A binder has to pay for every charge it strips of water, and it recovers that cost by pairing polar groups and fitting nonpolar surfaces together. The target here, a putative addiction module antidote protein from unclassified Betaproteobacteria, poses both demands at once, since its helices intersperse aromatic and aliphatic side chains with charged ones. The binder is a nanobody whose starting sequence has no reliably predicted binding mode.

Target: MKRERKAVPAAVPHEDWLLEQLTDAEFAAEYLNAALVEGDQAAFMLALRDVARARGGMTAVARRTGMNRVALTRALSESGNPELRSLTKILDASGVRLQFVAQCARRGGGRAAKTSARRGA

Starting nanobody: QVQLVESGGGLVQAGGSLRLSCAASGFESDNYPNAWYRQAPGKEREWVAAIFGDSSLTRYADSVKGRFTISRDNAKNTVYLQMNSLKPEDTAVYYCNVLILQKHVLRYSYWGQGTQVTVSA

Backbone model:
Amino acid sequence: MKRERKAVPAAVPHEDWLLEQLTDAEFAAEYLNAALVEGDQAAFMLALRDVARARGGMTAVARRTGMNRVALTRALSESGNPELRSLTKILDASGVRLQFVAQCARRGGGRAAKTSARRGA
Amino acid sequence: QVQLVESGGGLVQAGGSLRLSCAASGFESDNYPNAWYRQAPGKEREWVAAIFGDSSLTRYADSVKGRFTISRDNAKNTVYLQMNSLKPEDTAVYYCNVLILQKHVLRYSYWGQGTQVTVSA
């Protein structure tokens, strides 16, 4: 797997581009949603750290949430597992919030429950 | 093995159009940011456009906004860059890029080989 080390060869060029994009809240929300689709909590927590860095950095997010800065850094690590309350505060301070959309399941118990293209975009 | 193959470059007169393709293999590209970059002779590589998710969230550099359109065909696992109203200053090698989120390595940045676009006056 060593070949993949080169996938992020210049921490500056690609990270700078990513952080610039993440200043846009809509892009940030899609980035976080993509990390959730992976089903990997570590990837999601690190993606949220990227968003926090783009939205003023860890110090600014800690100030806006009223959280201890060390606790915030730990929560946004690959092993972080913040409580929902803490996660919601961090997301709000980063300019995004949780929203649930109905799955348009073809099957499962939800076939009747999902009707609603009527929500629109 | 992740691969990106660009095609569709060529010589075109100013005011003309080209469509670049970036065929992806070894991953499903619709859940990751895909971007186009370009590098003119003697210049640094610069970002041109990006597409994220299946929602068609798109971003463009100011220099190409309104003239270029990025899109994706998920059935073909291919990202496109439609370039209209081409100008001589659009002359460059165009590179496709993807940022892949994986649990072993959070972010891989993969590049294609590039395709030359030349716009004559």

All structures and effects come from computational prediction, and none has been confirmed by experiment. Numbering runs sequentially along each chain, without an antibody scheme, and every mutation is in the binder.

## Mutant 1

D30G+N31F+F52I+H104S is predicted to strengthen binding and becomes the current lead. A defined pose appears, with binder F31 in CDR1 against target A34 and V37, and binder I52 in CDR2 against target F27, E30 and Y31. Binder S104 hydrogen-bonds to target E78, while G30 finds no lasting partner. The nonpolar contacts plausibly anchor the complex, though no single mutation can be credited.

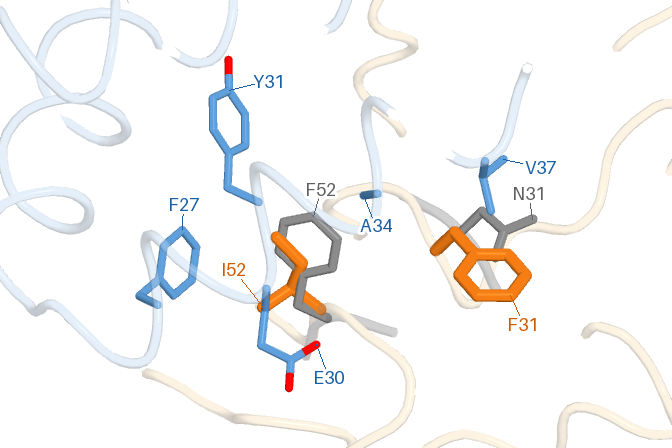
F52I and N31F near target F27, E30, Y31, A34 and V37, with old side chains gray, new ones orange and target residues blue. Each close-up shows one of several predicted models, with close polar atoms joined by dashes; the description keeps to bonds found in a majority of the models.

## Mutant 2

Q102G+V105S is superior by the score and is carried forward. Binder Q102 only grazed target A43 and L46, and glycine still grazes A43. Binder S105 settles against target L46, where valine had no stable contact, and the shifted pose takes binder R59 off target F27. Smaller residues may let CDR3 seat more easily.

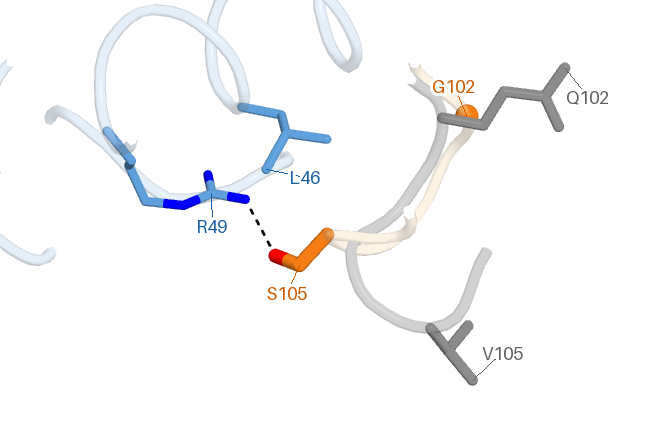
V105S and Q102G near target L46 and R49, with the old binder superimposed on the new pose.

## Mutant 3

With G30D+F31L+L57F+S105I, predicted affinity falls sharply, and the current lead stays. Binder F31 touched target A34 and V37 and made a backbone hydrogen bond to target E38, whereas leucine keeps only V37. Binder F57 meets the same target residues as leucine did, E26, F27 and E30. Binder D30 and I105 lack steady partners, and as the pose moves, binder R59 loses its salt bridge to target E26.

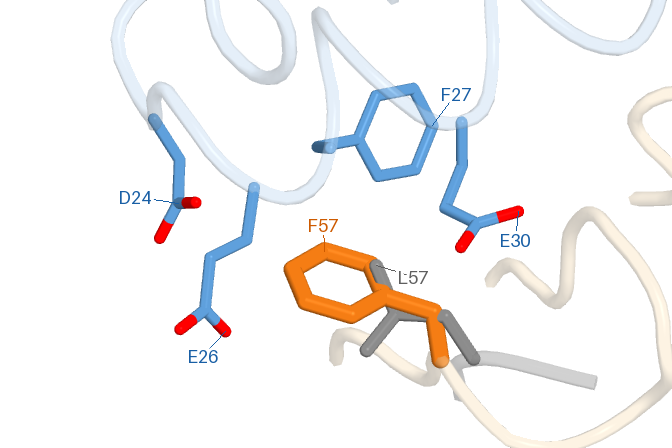
L57F beside target D24, E26, F27 and E30.

## Mutant 4

P33I+L57A+K103S raises predicted affinity and becomes the current lead. Binder I33 keeps proline's contacts with target W17 and Y31 but leaves F27. Binder A57 retains target F27 and E30 without E26, and position 103 trades one glancing contact for others.

In the new pose, binder F31 leaves target V37 and gains target Y31, A35 and A47. This fuller burial of the ring may outweigh the loss of binder R59's salt bridge to target E26 and binder Y32's contact with target E38.

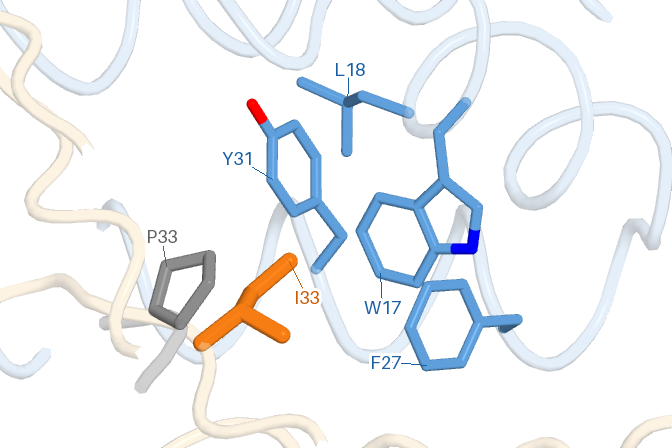
P33I beside target W17, L18, F27 and Y31.

## Mutant 5

F31Y+S55W+L99D is predicted to weaken binding greatly and is dropped. Tyrosine at binder position 31 keeps target A34 and A35 but exchanges target Y31 and A47 for E38. Binder W55 reaches target N33, A34 and V37, and binder D99 adds a hydrogen bond to target H14. The pose shifts, parting binder W47 from target Q21, so the new contacts come at the expense of established ones.

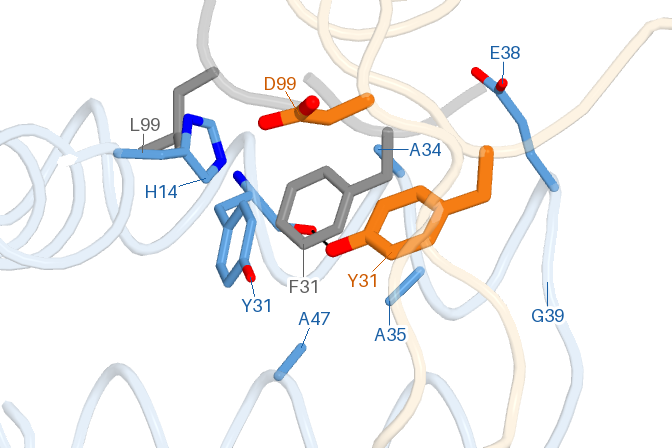
F31Y and L99D with target H14, Y31, A34, A35, E38 and A47.

## Mutant 6

L101W is inferior by the score and is not kept. Leucine touched target Y31, and tryptophan also reaches target L18 and A43. However, the binder moves: its F31 leaves target A47, its A57 leaves target F27, and its R107 approaches the like-charged target R53. Despite gains at binder S104 and S105, the indole seems too bulky to fit without disturbing the surrounding interface.

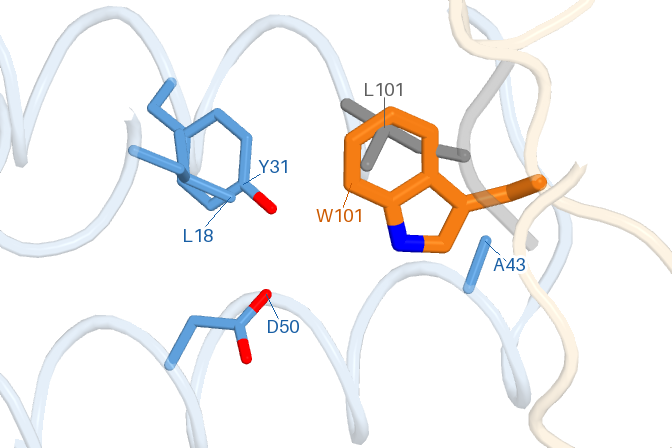
L101W among target L18, Y31, A43 and D50.

## Mutant 7

D54N is predicted to strengthen binding, and it joins the current lead. Binder D54 lay against target E38, placing two negative charges together. Asparagine has nearly the same shape and keeps the contact without the charge, so relief of repulsion is the likely explanation.

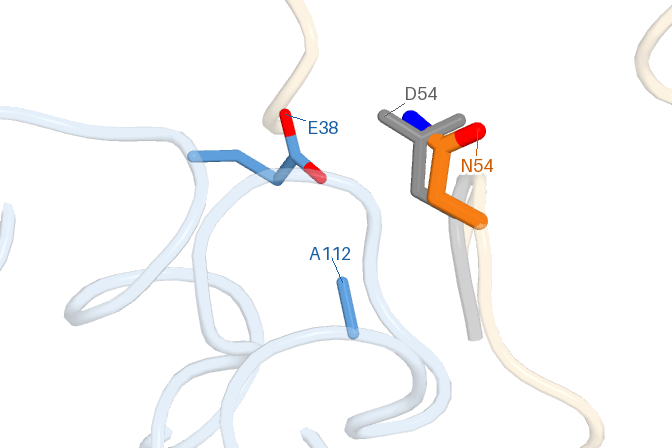
D54N with target E38 and A112.

## Mutant 8

Predicted affinity drops steeply with A57Q+R59Y+G102P+S104D, leaving the current lead in place. Binder R59 formed a salt bridge with target D24 and a hydrogen bond with target Q21. Tyrosine makes neither, resting on target F27 and E30. Binder Q57 loses target F27, P102 has no regular partner, and D104 grazes the acidic target E78. The shifted pose adds hydrogen bonds elsewhere but separates binder I52 from target Y31.

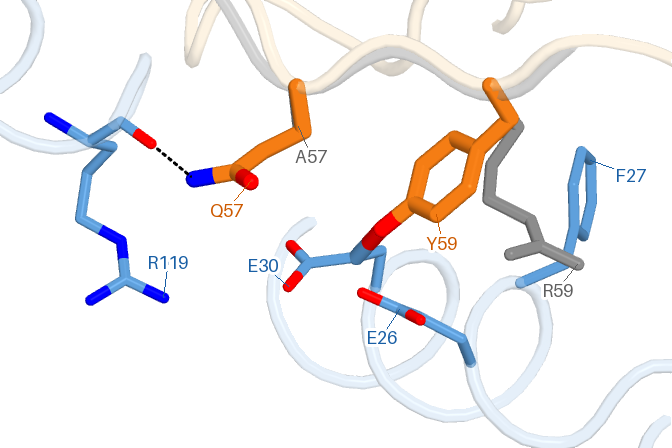
R59Y and A57Q near target E26, F27 and E30, with the old binder overlaid on the new pose.

## Mutant 9

R107K+Y110D is far inferior by the score and is set aside. Binder R107 paired backbone to backbone with target A10 and formed a salt bridge with target D50. Lysine keeps the charge but holds neither contact. Binder Y110 lay on target K6 and A7, which aspartate also releases. Together the mutations appear to loosen CDR3 from the target's N-terminal segment as the pose shifts.

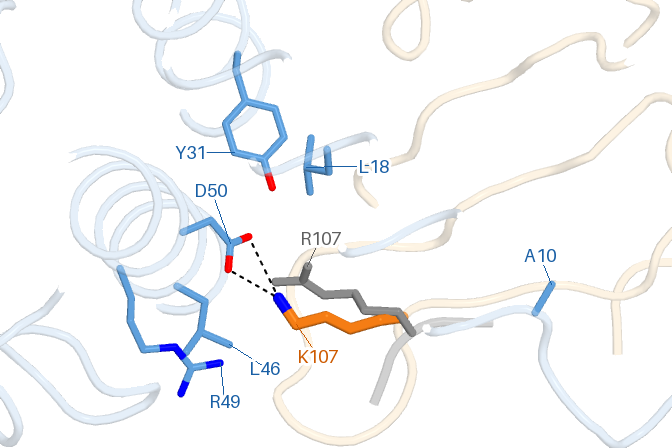
R107K near target A10, L46, R49 and D50.

## Mutant 10

G30L+S55D+L101F+S103E lowers predicted affinity substantially and is discarded. Binder S103 hydrogen-bonded to target D40, whereas glutamate only brushes target E78. Binder F101 still meets target Y31, L30 touches target G39, and D55 has no steady contact. The altered pose brings binder R107 near target R49 and R53 and pulls binder F31 off target A47. Adding two acids near acidic target residues may contribute.

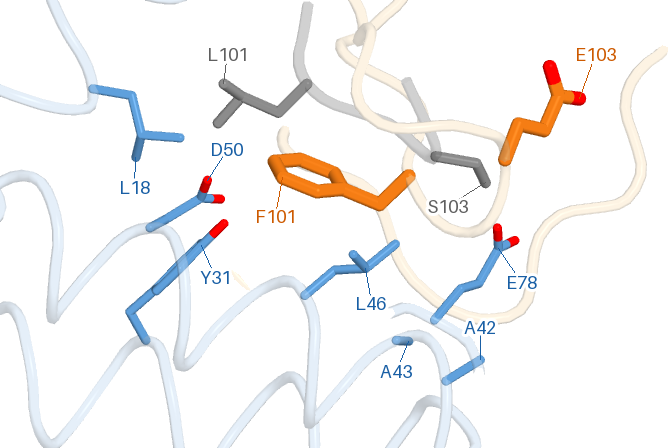
S103E and L101F with target Y31, A43, L46, D50 and E78.

## Mutant 11

I52K+R107K is predicted to weaken binding severely, so the current lead is unchanged. No reliable pose remains to inspect. Binder I52 had rested on target F27, E30 and Y31, and a charged lysine probably suits those rings poorly. Binder R107's salt bridge to target D50 is also at stake, so the blame cannot be divided.

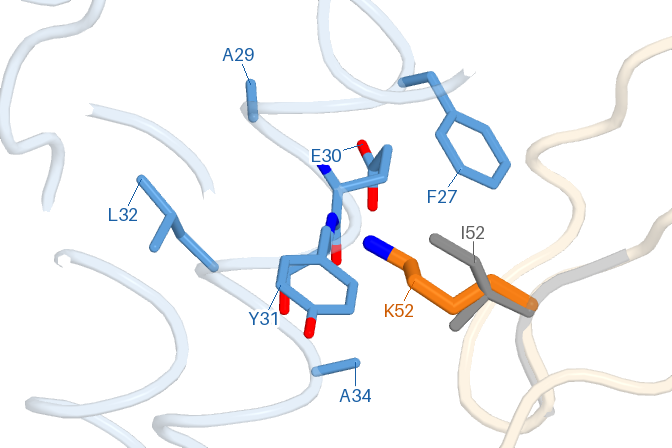
I52K superimposed on the earlier pose, near target F27, E30, Y31 and A34.

## Mutant 12

T58M+L99D+S103M is markedly inferior by the score and is rejected. Binder M58 loses threonine's light touch on target F27, and M103 gives up the hydrogen bond to target D40. Binder D99 again hydrogen-bonds to target H14, but the pose moves, separating binder F31 from target A47 and binder W47 from target Q21.

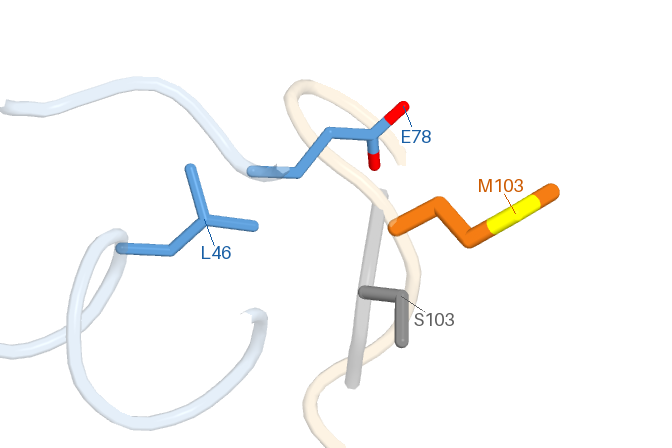
S103M near target L46 and E78, with the old binder placed on the new pose.

## Mutant 13

For F31Y alone, predicted affinity falls, and phenylalanine stays. The binder's tyrosine keeps target A34 and A35 and picks up A43, but loses target Y31 and A47. The mutation adds only a hydroxyl, which suggests that this alanine-lined pocket offers it little room or no suitable polar partner.

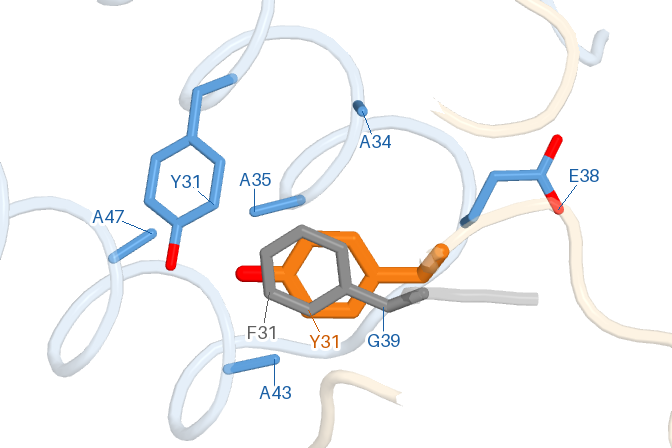
F31Y among target Y31, A34, A35, A43 and A47.

## Mutant 14

R59H+L101S+S109R+Y110Q is predicted to weaken binding considerably and is not retained. Binder H59 hydrogen-bonds to target E30 but loses arginine's links to target Q21 and D24. Binder S101 stays on target Y31 and adds a hydrogen bond. Binder S109 made a backbone pairing with target V8 and a hydrogen bond to target H14, while arginine merely leans on H14. In the shifted pose, binder Q110 also lets go of target K6 and A7.

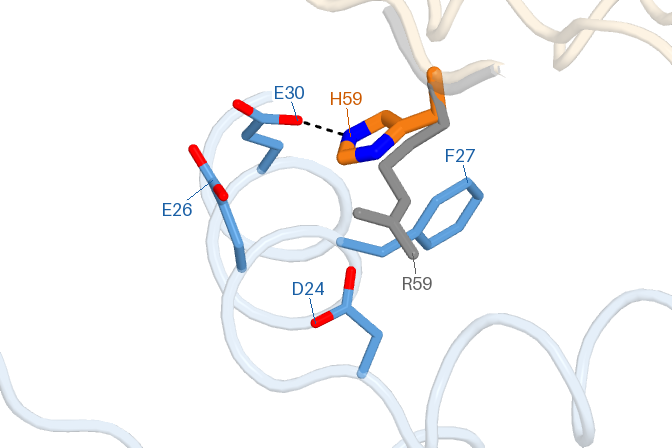
R59H near target D24, E26, F27 and E30, with the old binder overlaid on the new pose.

## Mutant 15

F31L+I33M+S55D is much inferior by the score and is dropped. Binder L31 abandons the pocket that phenylalanine filled and only skims target E38. Binder M33 keeps target W17 but swaps target Y31 for F27, and D55 finds no stable partner. The pose changes, and binder R59 loses its hydrogen bond to target Q21 and its packing against D24.

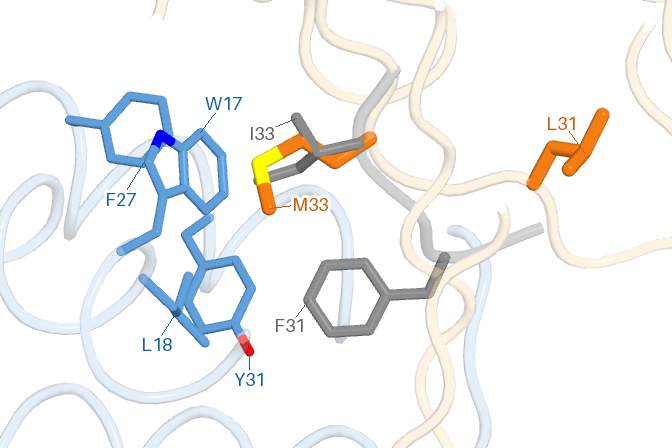
F31L and I33M near target W17, L18, F27 and Y31, with the old binder superimposed on the new pose.

## The resulting design

The best design is mutant 7, which carries D30G+N31F+P33I+F52I+D54N+L57A+Q102G+K103S+H104S+V105S. Its interface is confidently modelled, and its predicted binding is far stronger than that of the start.

Final nanobody: QVQLVESGGGLVQAGGSLRLSCAASGFESGFYINAWYRQAPGKEREWVAAIIGNSSATRYADSVKGRFTISRDNAKNTVYLQMNSLKPEDTAVYYCNVLILGSSSLRYSYWGQGTQVTVSA

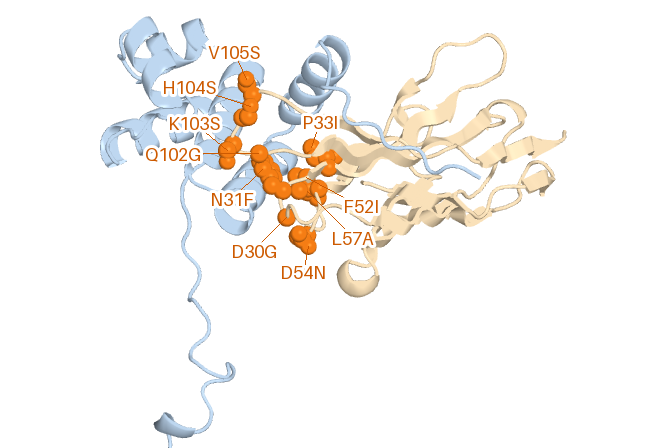
The whole final complex, with the target pale blue, the binder pale orange and side chains that differ from the start as orange spheres.

## What the target wants

The predictions favor a closely fitted nonpolar core. Binder F31 fills the pocket of target Y31, A34, A35 and A47, while binder I33, I52 and L101 also surround target Y31. Binder W47 and A50 cover target W17, and a small A57 suffices against target F27.

Around this core, they favor neutral asparagine at binder position 54 beside target E38, arginines at 59 and 107 for target D24 and D50, and serine at 103 for target D40. Binder residues 107 to 110 run along target K6 to A10, with backbone pairing and two tyrosines for packing.

Single mutations argue against tyrosine at binder position 31, tryptophan at 101 and aspartate at 54. Evidence from combined mutations is less specific, but it discourages leucine at 31, lysine at 52, added acids, and replacement of R59, R107 or Y110. In these models, an extra contact seldom helps when it displaces the core.